Side-chain substitutions in an antibody against a cytidine deaminase

The target was cytidine deaminase from Malacoplasma, and the sequence used may represent one domain of it. The site lay mostly in loops, with a few helical residues. The binder was an antibody Fv, made of heavy and light variable domains.

Target sequence: MNTKLIFDKLMELKENAYVPYSDFYVSAIVKSNGKYYYGVNIENSSYPVTLCAERSAIAAAISSGNRSIDEVYLLTKSNGFGMPCGMCRQFMSDFMKDDDQKIYVFNKFGQYKIYTIGEILKNRFTHEDLINR

Starting design: VH: EVQLVQSGAEVKKPGESLKISCKGSGYDLTNDWIGWVRQMPGKGLEWMGIILFHNSVTRYSPSFQGQVTISADKSISTAYLQWSSLKASDTAMYYCARKHVWAKPSNREIYWGQGTLVTVSS VL: QSVLTQPPSVSGAPGQRVTISCTGSSSNMGDNDVVHWYQQLPGTAPKLLIYGDDDRASGVPDRFSGSKSGTSASLAITGLQSEDEADYYCQSKNSSTRTSVFGGGTKLTVL

Binder residues carry the prefix H: or L:, while target residues have none, and numbering runs sequentially along each chain rather than by an antibody scheme. Every structure and every verdict on binding came from prediction, not measurement. Each variant was made from, and compared with, the best design so far, called the baseline.

1. Variant L:S26V was predicted to bind about as well as the starting design. Neither the serine nor the valine at this CDR-L1 position made a steady contact with the target. Exchanging a small polar side chain for a hydrophobic one apparently offered nothing without a surface to bury it against, and the serine stayed.

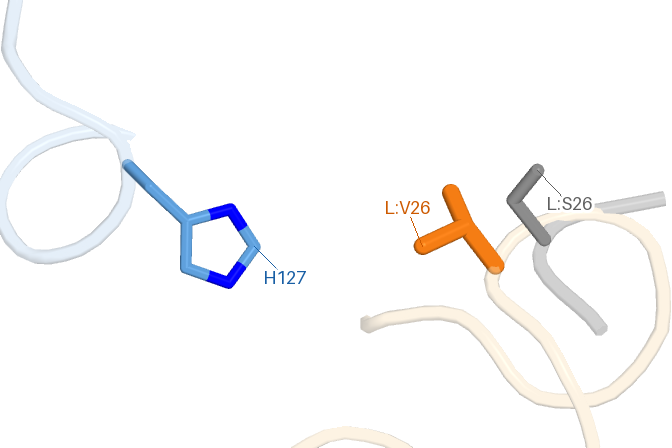
L:S26V is shown with target H127, with the old side chain in gray, the new one in orange and the target residue in blue. Dashes in these pictures mark polar contacts in a single prediction; the discussion ignores those that don't recur across predictions.

2. With H:L52Y, predicted binding moved upward. The leucine in CDR-H2 had rested against P20 and Y21, whereas the tyrosine lay against Y21 alone. Hydrogen bonds appeared from H:N55 to Y21 and from the backbone of H:S106 to E15, and H:P105 met Y25. Meanwhile H:W33 left P20, and H:H54 and H:V101 lost their packing against Y18. The aromatic ring may therefore have helped by reseating the heavy-chain loops as much as by its own contact. This variant became the baseline.

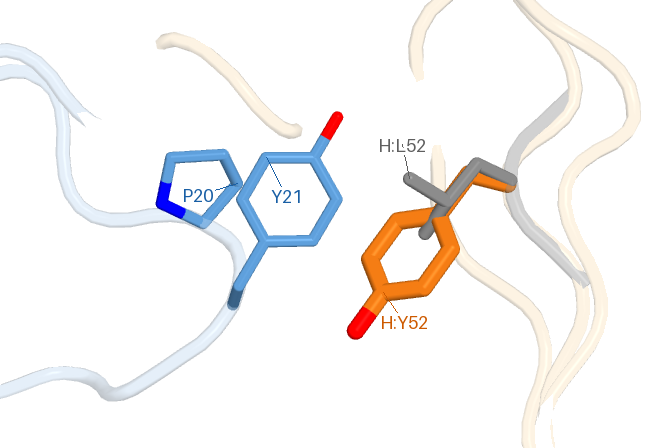
H:L52Y is shown with target P20 and Y21, with the old binder superimposed on the new pose.

3. The modelled grip of the L:Y51R variant loosened. The framework tyrosine had lain against D23 and hydrogen-bonded to it. Arginine might seem a natural partner for an aspartate, but it found no steady contact, and the salt bridge from L:D55 to K108 also disappeared. An opposite charge was evidently no replacement for a well-placed ring and hydroxyl, so the tyrosine was kept.

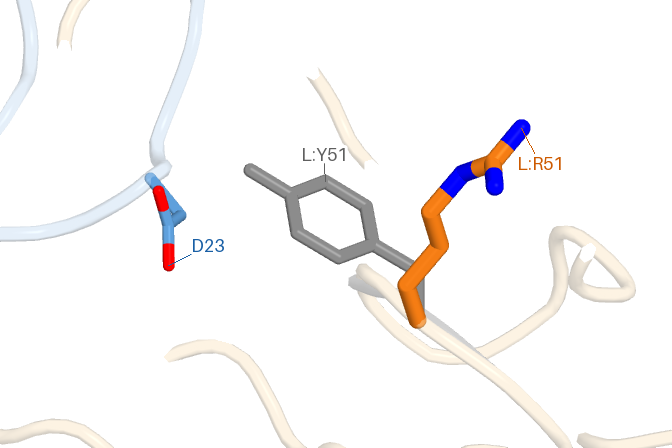
L:Y51R is shown with target D23.

4. Variant H:K104Y behaved in the prediction as a severely compromised binder. The lysine in CDR-H3 had leaned on E15, while the tyrosine settled against N16. The neighbouring H:P105 lost touch with E15 and Y25, and H:K99 lost its salt bridge to D23. H:R108 gained a salt bridge to E15 but also came near the like charge of K14. Such widespread changes suggested that the ring had disturbed the seating of the whole loop. The baseline was unchanged.

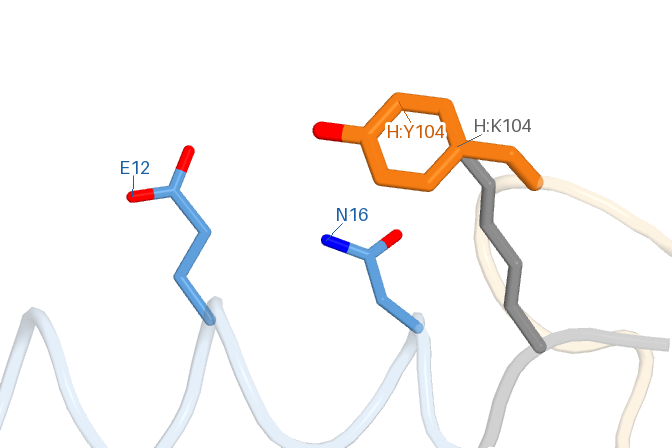
H:K104Y is shown with target E12 and N16, with the old binder superimposed on the new pose.

5. For L:R98L, the direction of predicted binding was downward. The arginine in CDR-L3 had lain against Y21 and Y47 while hydrogen-bonding to T50 and the backbone of N44. Leucine preserved the contact with the tyrosines but had no polar group to make those bonds, and L:S96 lost its contact with Y47. Hydrophobic contact alone seemed insufficient here, and the arginine was retained.

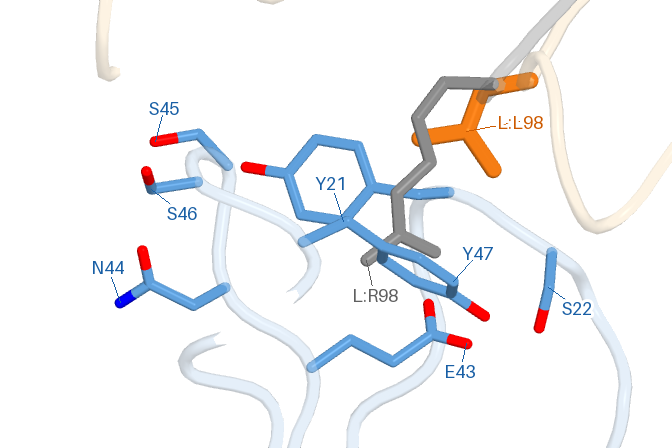
L:R98L is shown with target Y21, S22 and the stretch from E43 to Y47.

6. The computed grip of the L:K93F variant loosened greatly. The lysine in CDR-L3 had sat against D23 and formed a salt bridge with it. The variant could not be placed on the target with confidence, so its new contacts were unknown. A plausible cause was the replacement of a charge partner for D23 with a bulky, nonpolar ring. The lysine stayed.

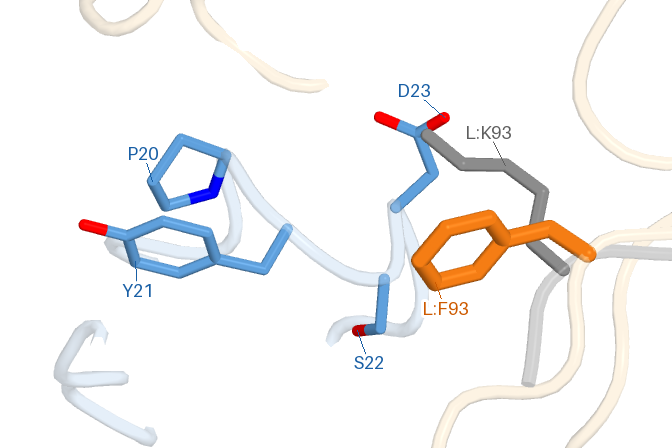
L:K93F is shown with target P20, Y21, S22 and D23.

7. Variant L:D55W was modelled as a binder roughly equivalent to the baseline. The aspartate in CDR-L2 had formed a salt bridge with K108, and the tryptophan instead lay against Y25. The new aromatic contact may have repaid the loss of the ion pair. With no clear gain, the substitution was not carried forward.

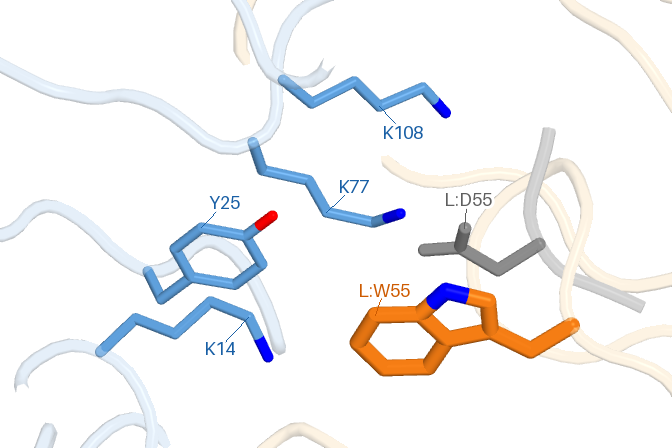
L:D55W is shown with target K14, Y25, K77 and K108.

8. H:V101W sent predicted binding downward. The valine in CDR-H3 had fitted against P20, but the much larger tryptophan only grazed Y18. That target residue also lost its hydrogen bond with H:H54 and its packing with H:W102. New contacts from H:W33 to P20 and from L:R98 to the backbone of S45 did not compensate. The indole was probably too large for this position, and the valine was kept.

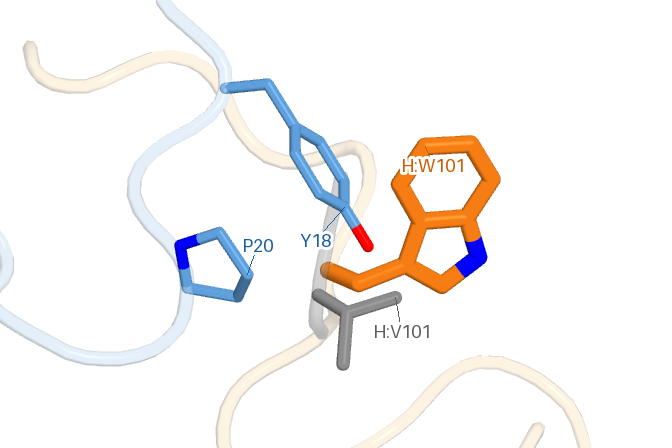
H:V101W is shown with target Y18 and P20.

9. The predicted grip of the L:N32R variant tightened. Like the asparagine before it, the arginine in CDR-L1 rested against F24, but it also formed a hydrogen bond to the backbone of M83. Its greater length presumably let it reach a new acceptor while preserving the old contact. The substitution joined H:L52Y in the baseline.

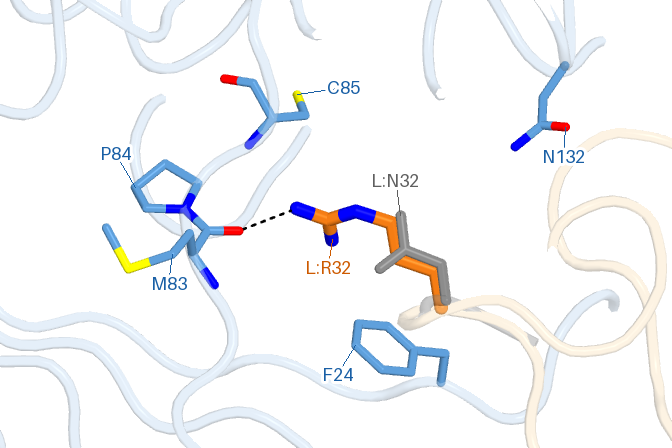
L:N32R is shown with target F24, M83, P84, C85 and N132.

10. With L:S26Y, predicted binding showed no clear movement either way. The tyrosine, like the serine and the earlier valine, made no lasting contact with the target. A salt bridge appeared elsewhere, between L:R98 and E43, without evident benefit. The position seemed to lie outside the working interface, and the serine again stayed.

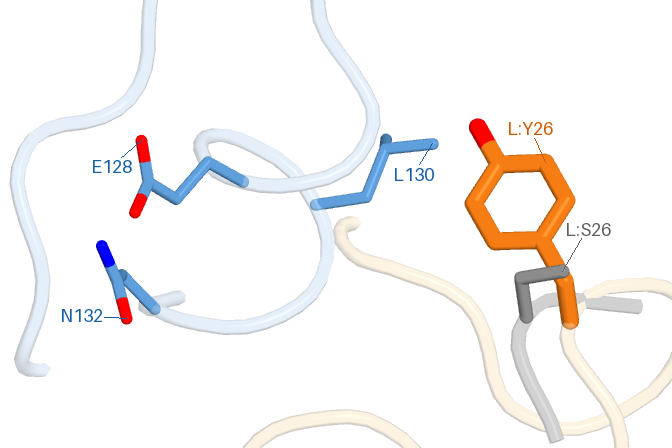
L:S26Y is shown with target E128, L130 and N132.

11. Variant H:Y52V was predicted to be a poorer binder than the baseline. Valine still contacted Y21, as the tyrosine had. However, H:H54 lost its hydrogen bonds to Y18 and Y21, and H:N55 lost its own to Y21. This supported the idea that the large ring held CDR-H2 where its polar neighbours could reach the target. The tyrosine was retained.

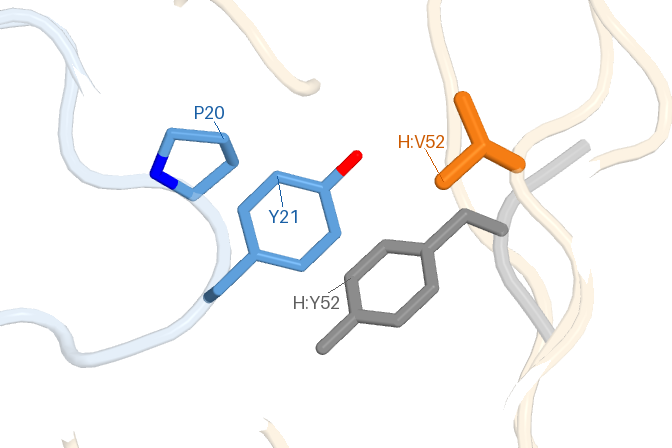
H:Y52V is shown with target P20 and Y21.

12. For L:D55Q, computed binding went down. The neutral glutamine gave up the aspartate's salt bridge to K108 and found no steady partner, and the backbone of L:G52 lost its hydrogen bond to K77. New salt bridges from H:R108 to D23 and from L:D53 to K77 did not make up the difference. Taken with L:D55W, this suggested that losing the charge was tolerable when the new side chain supplied a contact of its own. The aspartate stayed.

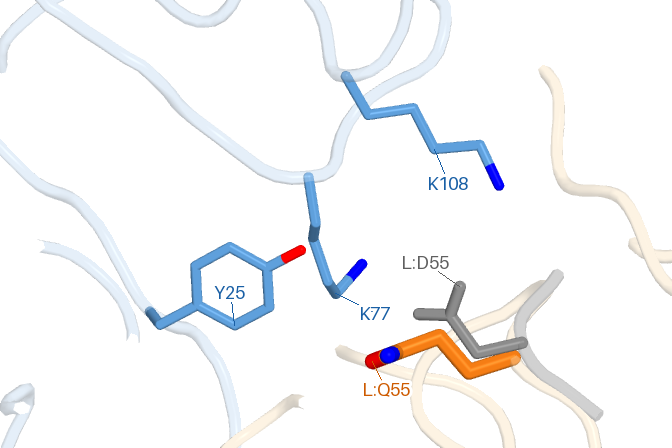
L:D55Q is shown with target Y25, K77 and K108.

13. The modelled grip of the H:Y52T variant slackened. Threonine merely brushed Y21, against which the tyrosine had been seated. As with valine, the hydrogen bonds from H:H54 to Y18 and Y21 and from H:N55 to Y21 vanished, although L:R98 gained contact with E43. A hydroxyl on a short, branched side chain apparently could not stand in for the ring, and the baseline stood.

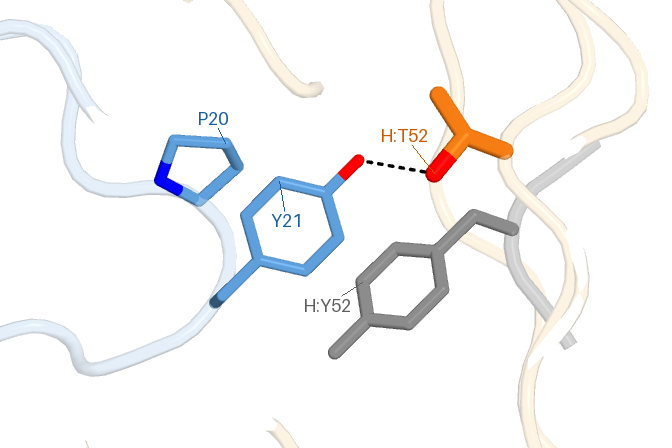
H:Y52T is shown with target P20 and Y21.

14. Variant H:R108F behaved in the prediction as an improved binder. The arginine in CDR-H3 had made no steady contact in the baseline, whereas the phenylalanine settled against D23 and Y25. In addition, the backbone of H:A103 hydrogen-bonded to Y25, H:Y52 reached P20, and H:V101 met Y18. In exchange, L:Y51 lost its contacts with D23, and H:H54 lost its hydrogen bond to Y21. Replacing a flexible, unengaged side chain with a well-seated ring probably outweighed these losses, and the substitution was kept.

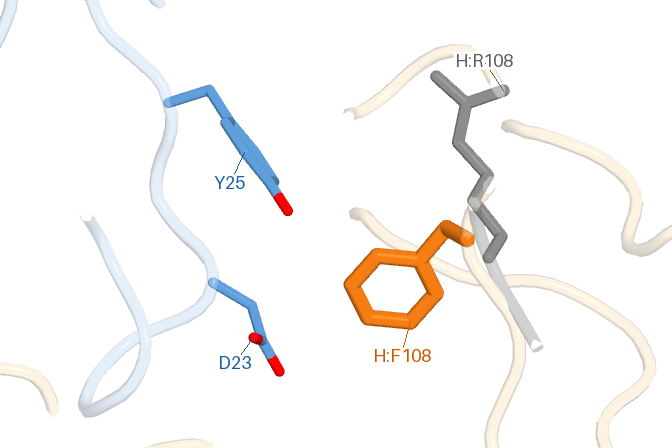
H:R108F is shown with target D23 and Y25.

The best design overall was H:L52Y + L:N32R + H:R108F. It was predicted to bind far better than the starting design, and its interface was modelled with confidence.

Final design: VH: EVQLVQSGAEVKKPGESLKISCKGSGYDLTNDWIGWVRQMPGKGLEWMGIIYFHNSVTRYSPSFQGQVTISADKSISTAYLQWSSLKASDTAMYYCARKHVWAKPSNFEIYWGQGTLVTVSS VL: QSVLTQPPSVSGAPGQRVTISCTGSSSNMGDRDVVHWYQQLPGTAPKLLIYGDDDRASGVPDRFSGSKSGTSASLAITGLQSEDEADYYCQSKNSSTRTSVFGGGTKLTVL

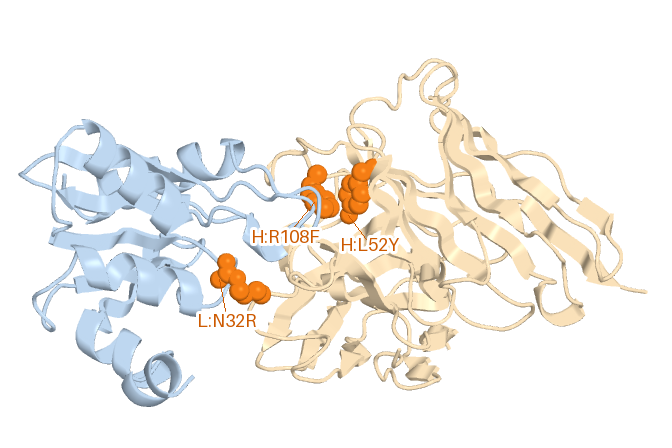
The whole final complex is shown with the target in pale blue, the binder in pale orange and the side chains that differ from the start as orange spheres.

Against this target, the predictions favored aromatic side chains at H:52, facing P20 and Y21, and at H:108, facing D23 and Y25. They favored arginine at L:98, where it combined packing with hydrogen bonds, and at L:32 beside F24, although the bond to M83 was absent from the final model. D23 was a polar focus, served by H:K99, L:H36 and L:K93. Lysine was preferred at H:104 beside E15, and a compact valine at H:101 between Y18 and P20. L:55 accepted either an acid for K108 or a tryptophan for Y25.

The predictions disfavored bulky rings at H:101, H:104 and L:93, short branched residues at H:52, leucine at L:98, glutamine at L:55 and arginine at L:51, and were indifferent to the substitutions at L:26. In general, they favored side chains that added a contact while leaving most of the surrounding hydrogen bonds and salt bridges in place.